# Changing a minibinder against a CoxG family protein

Our target is a CoxG family protein from Actinomycetes, possibly just one domain of it: MTAFTASREAHAVVDAPREAIWAVLTDPPRLASLVPFLRTIEAVDEHHWRWEMSGLKVAGLDIAPTFTERMELTPPERLEFHHEPPAGVTERAGVTGWYELTALEPAADGTERTALATGLDITVELPLPGLARRTVETTMRGVIAQMGDRFAANLLRELGLPPGSAA

We start from this 72-residue minibinder: SSLFADFAKAFDDGDKEALAESAEDIFDALRNGDDAADDLEKFFDDDGAHPDAFMVLILYAINGDFDFRRRR

Co-folded model of the target and the binder:
């Protein structure tokens, strides 16, 4: 098993109050409904969320890998997380990352706005030689960027905003 | 057709048995030092030709158990 890592950063201005965005990001059922390939997020104790992935859109597929993240929340402005599996449990994927929300001055028409920033490092362990690292990580970066764009679109829709409205 | 093309076709067809078999074949080829790693990026290019299929391939790998196919 070799560890492969891909990173993503994103910034946007969202036409929503900071509190509305925070409520979505910190509500496990709502957040899980917005992330591609995610079935559930369960808060398993005061500091840990367990993410259960879904394998396919096709019904009945048997794979559902999980990974556990230690969460640090600074409401309503910052959430941070890193991979922290339960003692004695092997998990072959994890994420280290953060979200940061900054309330901006409202637009001239009174519309509340928030600067949203995020940075994610996704690590997976694959049964591959280290020689494949560059190729695998390049492919991962492209796919993660596309999944991030789908999450962003889903988040806007959850907030009642038009597709592509964030800058 | 490459191993990755067979996997993507199984994904598009919704053929769960073929998908699992193709995933094992891909990881066997990659683990054994075959040149399949050079084909990975070409098939799943930076534009993500089949991003959902690649995600499923990763989910098979991190699930950590290919025995599900061998029991058939």
């Amino acid at each position: 098993m070799t560890a492969f890592t891909a990173s993503r950063e994103a910034h946007a201005v969202v036409d929503a109050p900071r509190e509305a965005i925070w409520a979505v990001l910190t509500d496990p059922p709502r957040l899980a409904s917005l992330v591609p390939f995610l079935r559930t997020i369960e808060a398993v104790d005061e500091h840990h969320w367990r993410w259960e992935m879904s394998g396919l859109k096709v019904a009945g597929l048997d794979i559902a890998p999980t990974f556990t993240e230690r969460m640090e929340l600074t409401p309503p402005e910052r959430l941070e997380f890193h991979h922290e599996p339960p003692a004695g449990v092997t998990e072959r994927a994890g994420v280290t990352g953060w979200y940061e929300l900054t309330a901006l001055e409202p637009a001239a028409d009174g519309t509340e706005r928030t600067a949203l920033a995020t940075g994610l490092d996704i690590t997976v362990e694959l049964p591959l030689p280290g020689l494949a690292r560059r190729t695998v990580e390049t492919t991962m970066r492209g796919v993660i960027a596309q999944m991030g764009d789908r999450f962003a679109a889903n988040l806007l829709r959850e907030l009642g905003l038009p597709p592509g409205s964030a800058a | 057709s490459s191993l990755f093309a067979d996997f993507a076709k199984a994904f598009d067809d919704g053929d769960k048995e073929a998908l699992a078999e193709s995933a094992e074949d891909i990881f066997d080829a990659l683990r054994n030092g075959d040149d399949a790693a050079d084909d990975l990026e070409k098939f799943f290019d930076d534009d993500g030709a089949h991003p959902d299929a690649f995600m499923v391939l990763i989910l098979y790998a991190i699930n950590g158990d290919f025995d599900f196919r061998r029991r058939r």

All structures and binding effects here are computed, not measured, and may be mistaken.

## p.Ala61Phe and p.Gly64Tyr

We begin in binder helix 4, where Ala61 grazes target Arg92, Glu125, Leu126 and Pro127, and Gly64 grazes that same arginine. Making both aromatic leaves the variant about level with the starting design, which remains our baseline. Phe61 meets target Leu126, but binder Ile58 loses it, and Tyr64 finds no steady partner. The added bulk seems merely to trade contacts.

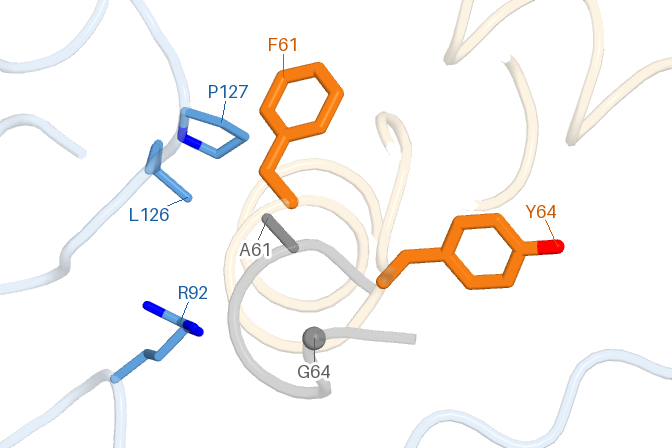
Changes p.Ala61Phe and p.Gly64Tyr, with old side chains gray, new ones orange, and target Arg92, Leu126 and Pro127 blue. In every panel, a dashed line is a polar contact in that particular model; the text goes by what most predictions agree on, which may be fewer bonds.

## p.Phe27Trp and p.Asn63Val

Next we enlarge Phe27, which rests against target Pro127 from helix 2, and put a hydrophobic residue in place of Asn63, beside target Ile63. The variant ranks lower. It cannot be placed reliably on the target, so contacts cannot tell us which change is responsible.

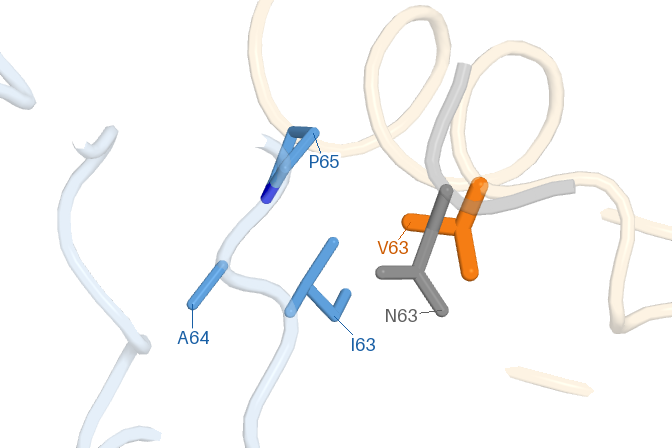
Change p.Asn63Val with target Ile63, Ala64 and Pro65.

## p.Leu19Gly and p.Val56Ala

Binder Leu19 in helix 2 and Val56 in helix 4 both touch target Leu56. Trimming them is computed to be unfavorable. Ala56 keeps its partner, Gly19 has none, and the binder shifts, losing contact with target Leu61, Pro127 and Met140 while gaining some elsewhere. Less hydrophobic surface is a plausible cause, as is glycine's tendency to loosen a helix.

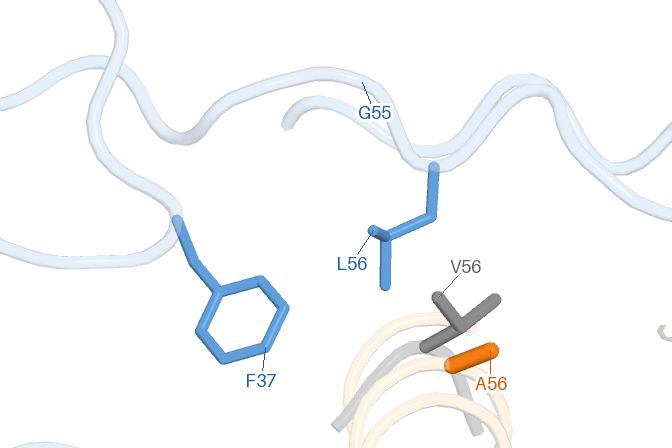
Change p.Val56Ala with target Phe37, Gly55 and Leu56.

## p.Phe44Gln and p.Ala61Val

Phe44 in binder helix 3 lies against target Thr139. We make it polar and add a branch at Ala61, near target Leu126. This comes out behind in the prediction, with no dependable binding pose. Glutamine may be too polar here, or valine, which branches close to the backbone, may sit poorly in helix 4.

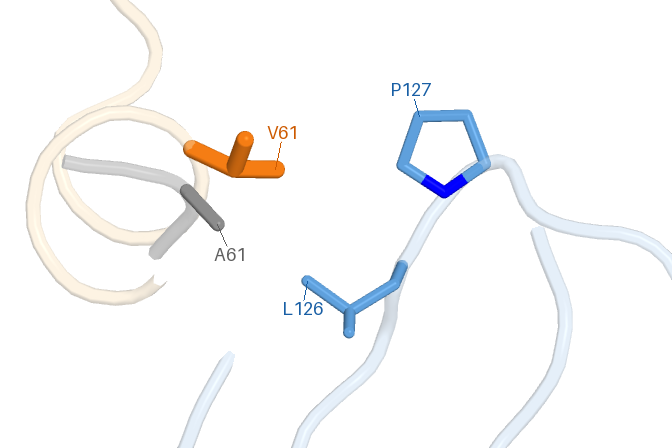
Change p.Ala61Val with target Leu126 and Pro127.

## p.Glu41Tyr and p.Asn63Leu

What about making two polar positions more hydrophobic? Glu41 in helix 3 touches target Thr138, and Asn63 touches target Ile63. The variant is far inferior by the score, and its placement is uncertain. Both hydrophobic replacements for Asn63 have now accompanied a loss, though neither comes alone.

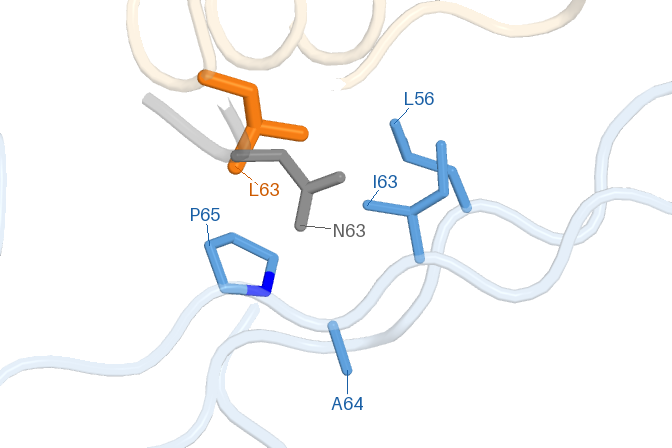
Change p.Asn63Leu with target Leu56, Ile63, Ala64 and Pro65.

## p.Leu19Gly and p.Phe44Val

Here we remove the Leu19 side chain from target Leu56 and shrink Phe44, the partner of target Thr139. The pair ranks lower. With no trustworthy pose to inspect, we can only suspect lost hydrophobic packing, or the cost of two residues that form helices reluctantly.

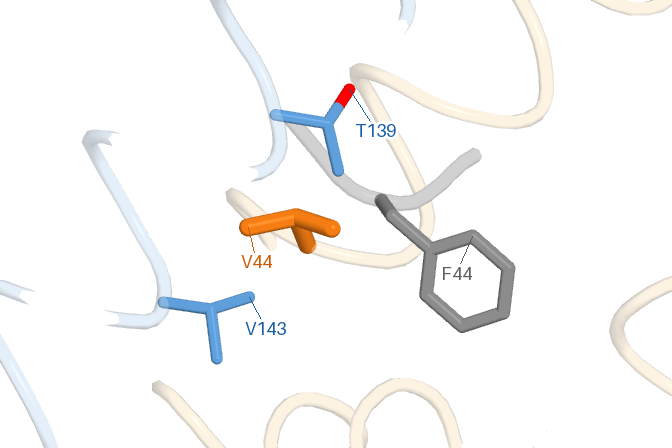
Change p.Phe44Val with target Thr139 and Val143.

## p.Lys16His and p.Ala61Thr

Lys16 in helix 2 lays its long chain across target Val58 and Leu61, while Ala61 sits just off target Leu126. Histidine and threonine in their place are computed to be unfavorable. His16 keeps only Leu61, and Thr61 reaches Leu126 as binder Ile58 loses it. Since phenylalanine is tolerated at binder position 61, size alone is an unlikely problem; the early branching of threonine and valine might be.

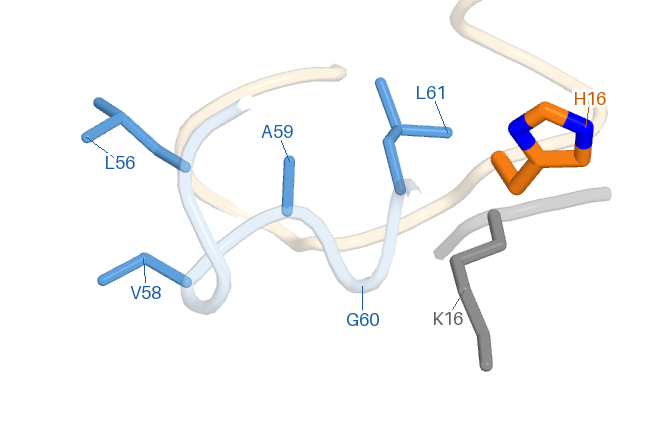
Change p.Lys16His with target Leu56, Val58, Ala59, Gly60 and Leu61.

## p.Phe54Leu and p.Val56Ile

In helix 4, Phe54 spans target Thr139, Met140 and Val143, and Val56 meets target Leu56. Both replacements are hydrophobic too. The variant comes out far behind, with no convincing pose. Shape may matter here as much as hydrophobicity, though we cannot separate losing the ring from adding a carbon.

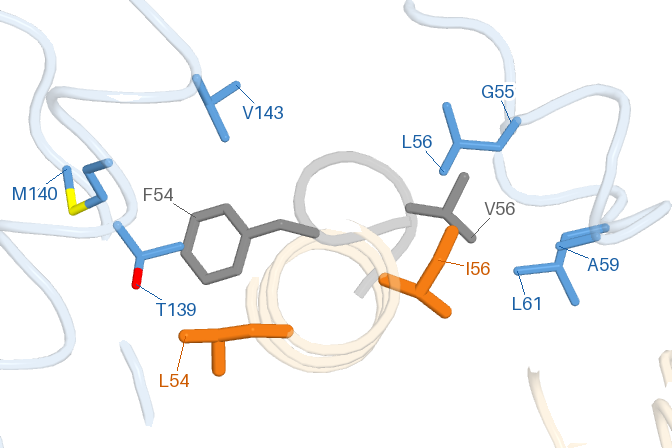
Changes p.Phe54Leu and p.Val56Ile with target residues including Leu56, Thr139, Met140 and Val143.

## p.Leu40Val and p.Asn63Ser

Now we shorten Leu40, which touches target Thr135 and Val136 from helix 3, and Asn63, next to target Ile63. This variant ranks higher and becomes the baseline.

The binder settles into a different position. Val40 lies against target Thr138 and Thr139, while Ser63 only brushes Ile63. Binder Phe4 and Leu30 gain target Thr135, and binder Asp35 forms a salt bridge with target Arg134, although Phe27 and Phe54 give up some contacts. The smaller side chains may permit this new seating, but the credit belongs to the pair.

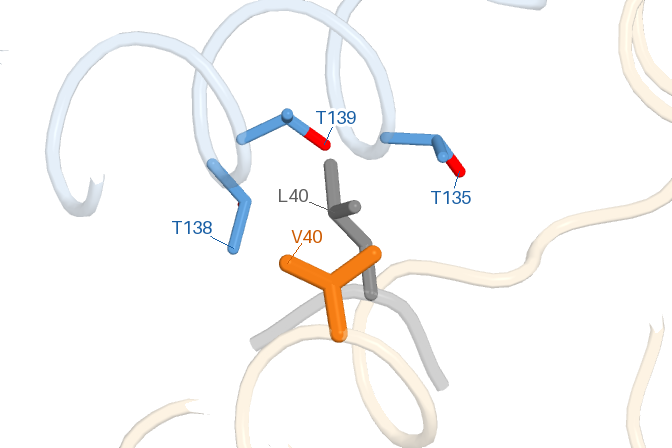
Change p.Leu40Val with target Thr135, Thr138 and Thr139, the old binder overlaid on the new pose.

## p.Ala37Val and p.Ile62Ser

In our new baseline, Ala37 in helix 3 touches target Arg134 and Thr138, and its backbone hydrogen-bonds to Thr135. Ile62 in helix 4 nestles among target Pro65, Phe67, Ala93 and Val124. Changing both is computed to be strongly unfavorable.

Ser62 hardly reaches the target. Val37 keeps its hydrogen bond, but the preceding binder loop loses its polar links to Arg134 and Thr135. Both the vacated hydrophobic patch and the disturbed loop could contribute.

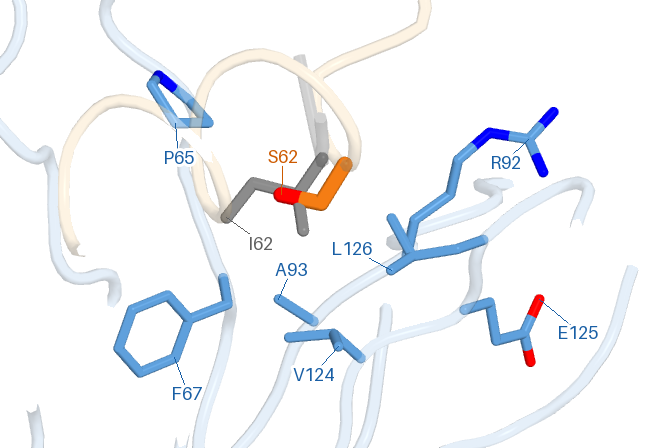
Change p.Ile62Ser with target residues including Pro65, Phe67, Ala93 and Val124.

## p.Leu19Ala and p.Leu30Phe

Back in helix 2, Leu19 now touches target Val58, and Leu30 meets target Leu128, Ala132 and Thr135. Shrinking one and enlarging the other is inferior by the score. Ala19 has no lasting contact, and Phe30 retains only Leu128. Gains elsewhere apparently fail to replace the fit of these leucines.

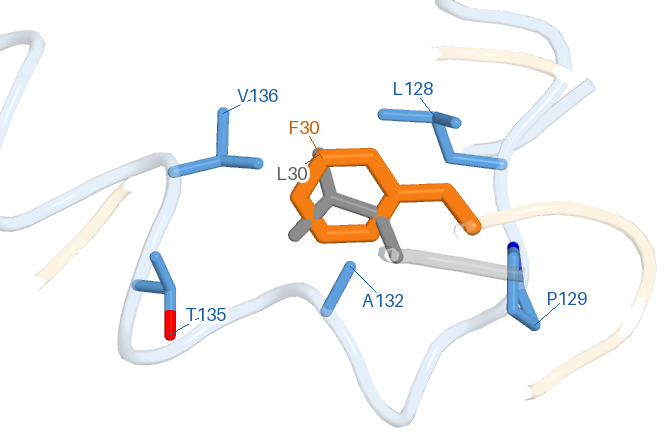
Change p.Leu30Phe with target Leu128, Pro129, Ala132, Thr135 and Val136.

## p.Phe44Ser and p.Phe54Trp

Two binder rings face the same target helix, Phe44 over Gly142, Val143 and Gln146, and Phe54 over Thr139. With serine and tryptophan there, the variant ranks far lower. Both new residues touch Thr139, and Trp54 adds Val143. Binder Asp35 loses its salt bridge and hydrogen bond, with Glu41 taking over target Arg134. Redistributing the bulk probably upsets the seating along this helix.

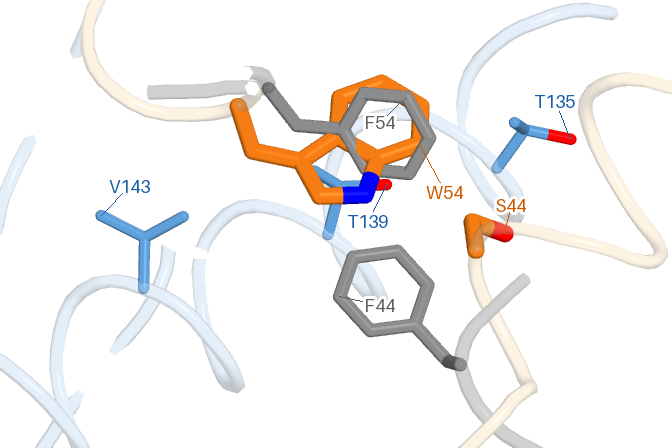
Changes p.Phe44Ser and p.Phe54Trp with target Thr135, Thr139 and Val143, the old binder overlaid on the new pose.

## p.Leu59Gln and p.Ile62Glu

Leu59 in helix 4 contacts target Met53 and Pro65, adjoining the patch that Ile62 occupies. We introduce an amide and a negative charge, and the variant comes out far behind. Gln59 touches target Ile63 instead, Glu62 only skims target Arg92, and binder Ile58 loses target Met140 and Val143. This largely nonpolar surface likely offers polar groups little in exchange for shedding water.

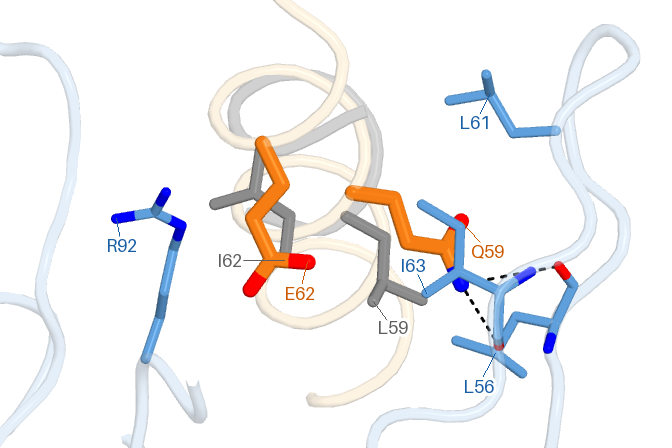
Changes p.Ile62Glu and p.Leu59Gln with target Leu56, Leu61, Ile63 and Arg92, the old binder overlaid on the new pose.

## p.Leu19Lys and p.Ile58Ala

We put a charge in place of Leu19, beside target Val58, and cut back Ile58, which reaches target Met140 and Val143 from helix 4. The result is far inferior by the score. No reliable pose emerges, so lost hydrophobic packing is only a guess, though every variant replacing Leu19 has fallen behind.

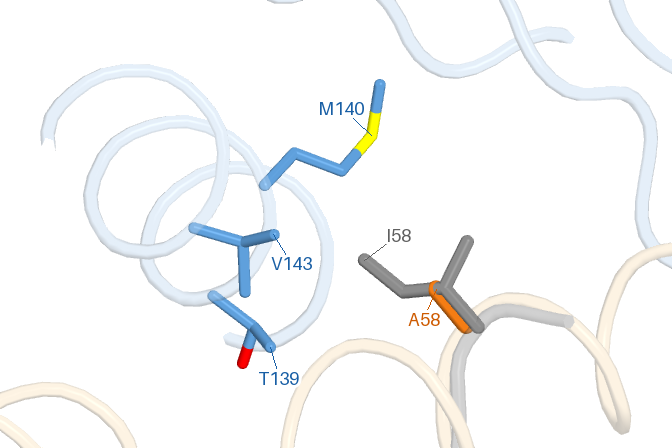
Change p.Ile58Ala with target Thr139, Met140 and Val143, the variant overlaid on the earlier design's pose.

## p.Ala36Val and p.Ile62Leu

Ala36, in the loop before helix 3, hydrogen-bonds through its backbone to target Thr135. We enlarge it and swap Ile62, among target Pro65, Phe67, Ala93 and Val124, for its isomer. The ranking is essentially unchanged, so the baseline stays. Val36 adds packing against Thr135, while Leu62 trades target Pro65 and Phe67 for Arg92 and Leu126. That patch seems to accept either aliphatic shape.

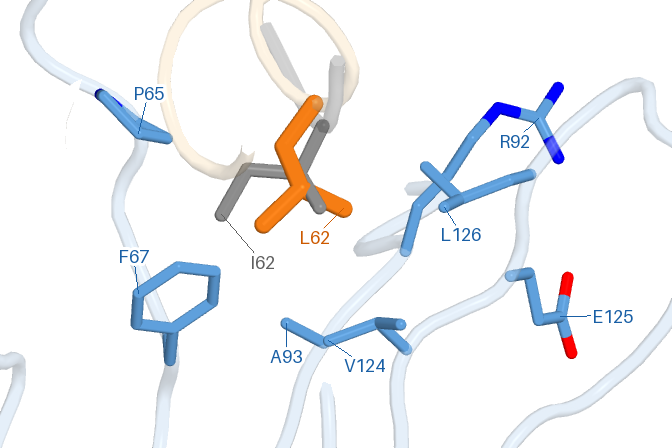
Change p.Ile62Leu with target residues including Pro65, Phe67, Arg92, Ala93, Val124 and Leu126.

## p.Ala36Leu and p.Asp46Glu

Again we enlarge Ala36 beside target Thr135, this time also lengthening Asp46, a helix 3 residue with no steady target partner. The variant is superior by the score, and we carry both changes forward. Leu36 keeps the backbone hydrogen bond and rests its side chain on Thr135, while Glu46 stays off the interface. Leucine may shelter that bond, but valine makes the same contacts, and glutamate's greater liking for helices could also matter.

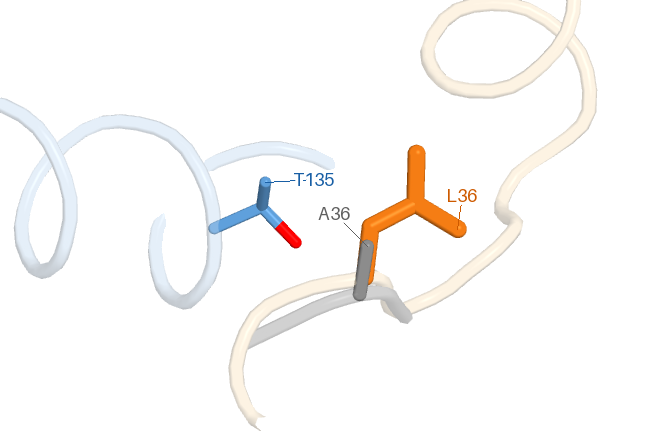
Change p.Ala36Leu with target Thr135.

## p.Gly48Pro and p.Pro51Ala

At the beginning of helix 4, Gly48 has no stable target contact, and Pro51 touches target Gln146. In effect we move the proline three places earlier. This is computed to be favorable and gives us a new baseline. Pro48 and Ala51 both meet Gln146, and binder Phe54 regains target Val143. Proline may stiffen the start of the helix while alanine supports its continuation.

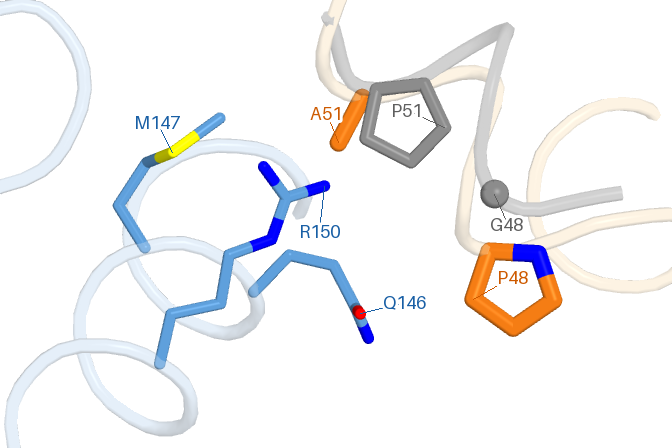
Changes p.Pro51Ala and p.Gly48Pro with target Gln146, Met147 and Arg150.

## p.Phe27Leu and p.Phe44Leu

Phe27 now leans on target Leu128, and Phe44 on target Gly142 and Val143. Turning both into leucine comes out ahead in the prediction, and we keep the pair. Leu27 only grazes Leu128, Leu44 retains just Gly142, and binder Phe54 and Ile62 also lose some contact. The contacts therefore do not explain the gain; leucine may simply suit the binder's own helices.

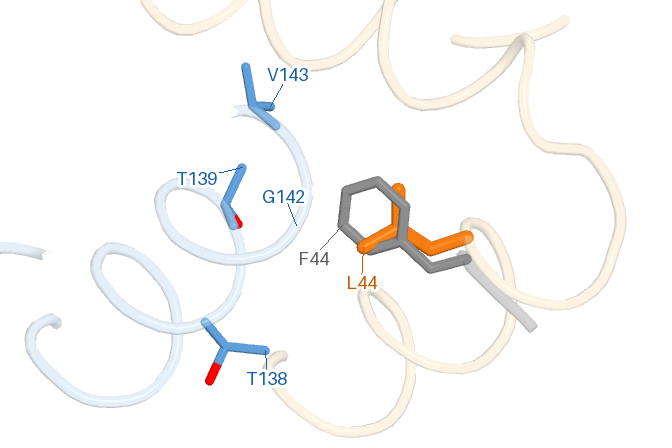
Change p.Phe44Leu with target Thr138, Thr139, Gly142 and Val143.

## The resulting design

That variant is our best overall and ranks far higher than the start. It carries p.Phe27Leu, p.Ala36Leu, p.Leu40Val, p.Phe44Leu, p.Asp46Glu, p.Gly48Pro, p.Pro51Ala and p.Asn63Ser, and its interface is predicted with confidence.

Here is its sequence: SSLFADFAKAFDDGDKEALAESAEDILDALRNGDDLADDVEKFLDEDPAHADAFMVLILYAISGDFDFRRRR

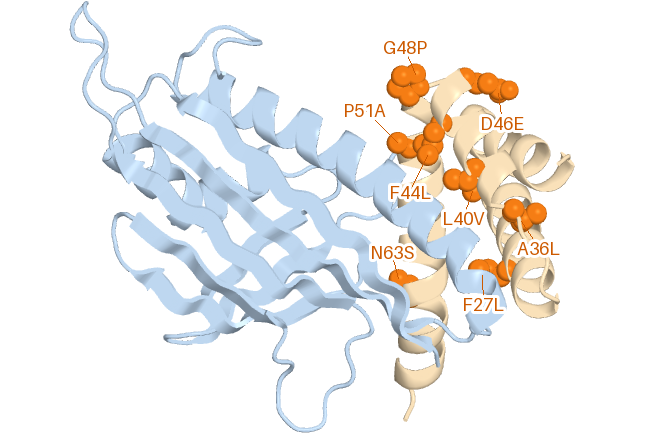
The whole final complex, with the target pale blue, the binder pale orange and side chains that differ from the start as orange spheres.

## What this target wants from a binder

The predictions favor a hydrophobic face on binder helix 4. Phe54, Met55 and Ile58 together cover target Thr139, Met140 and Val143; Leu59 meets target Met53 and Pro65; and isoleucine or leucine at position 62 reaches target Val124. Alongside them, binder Asp52 pairs with target Arg150.

They also favor a polar grip on target Arg134 and Thr135, with salt bridges from binder Asp35 and Asp38 and backbone hydrogen bonds from positions 36 and 37. Around it, the preferred side chains are aliphatic: leucine at 27, 30, 36 and 44, and valine at 40. Helix 4 fares best with proline at 48, alanine at 51 and a small serine at 63.

Because the changes come in pairs, lessons about single positions remain inferences. With that caution, the predictions argue against polar residues at binder positions 44, 59 and 62, shrinking Ile58, replacing Leu19 or Phe54, and putting branched hydrophobic residues at 63. They favor side chains that fit the existing hydrophobic surface over added aromatic bulk.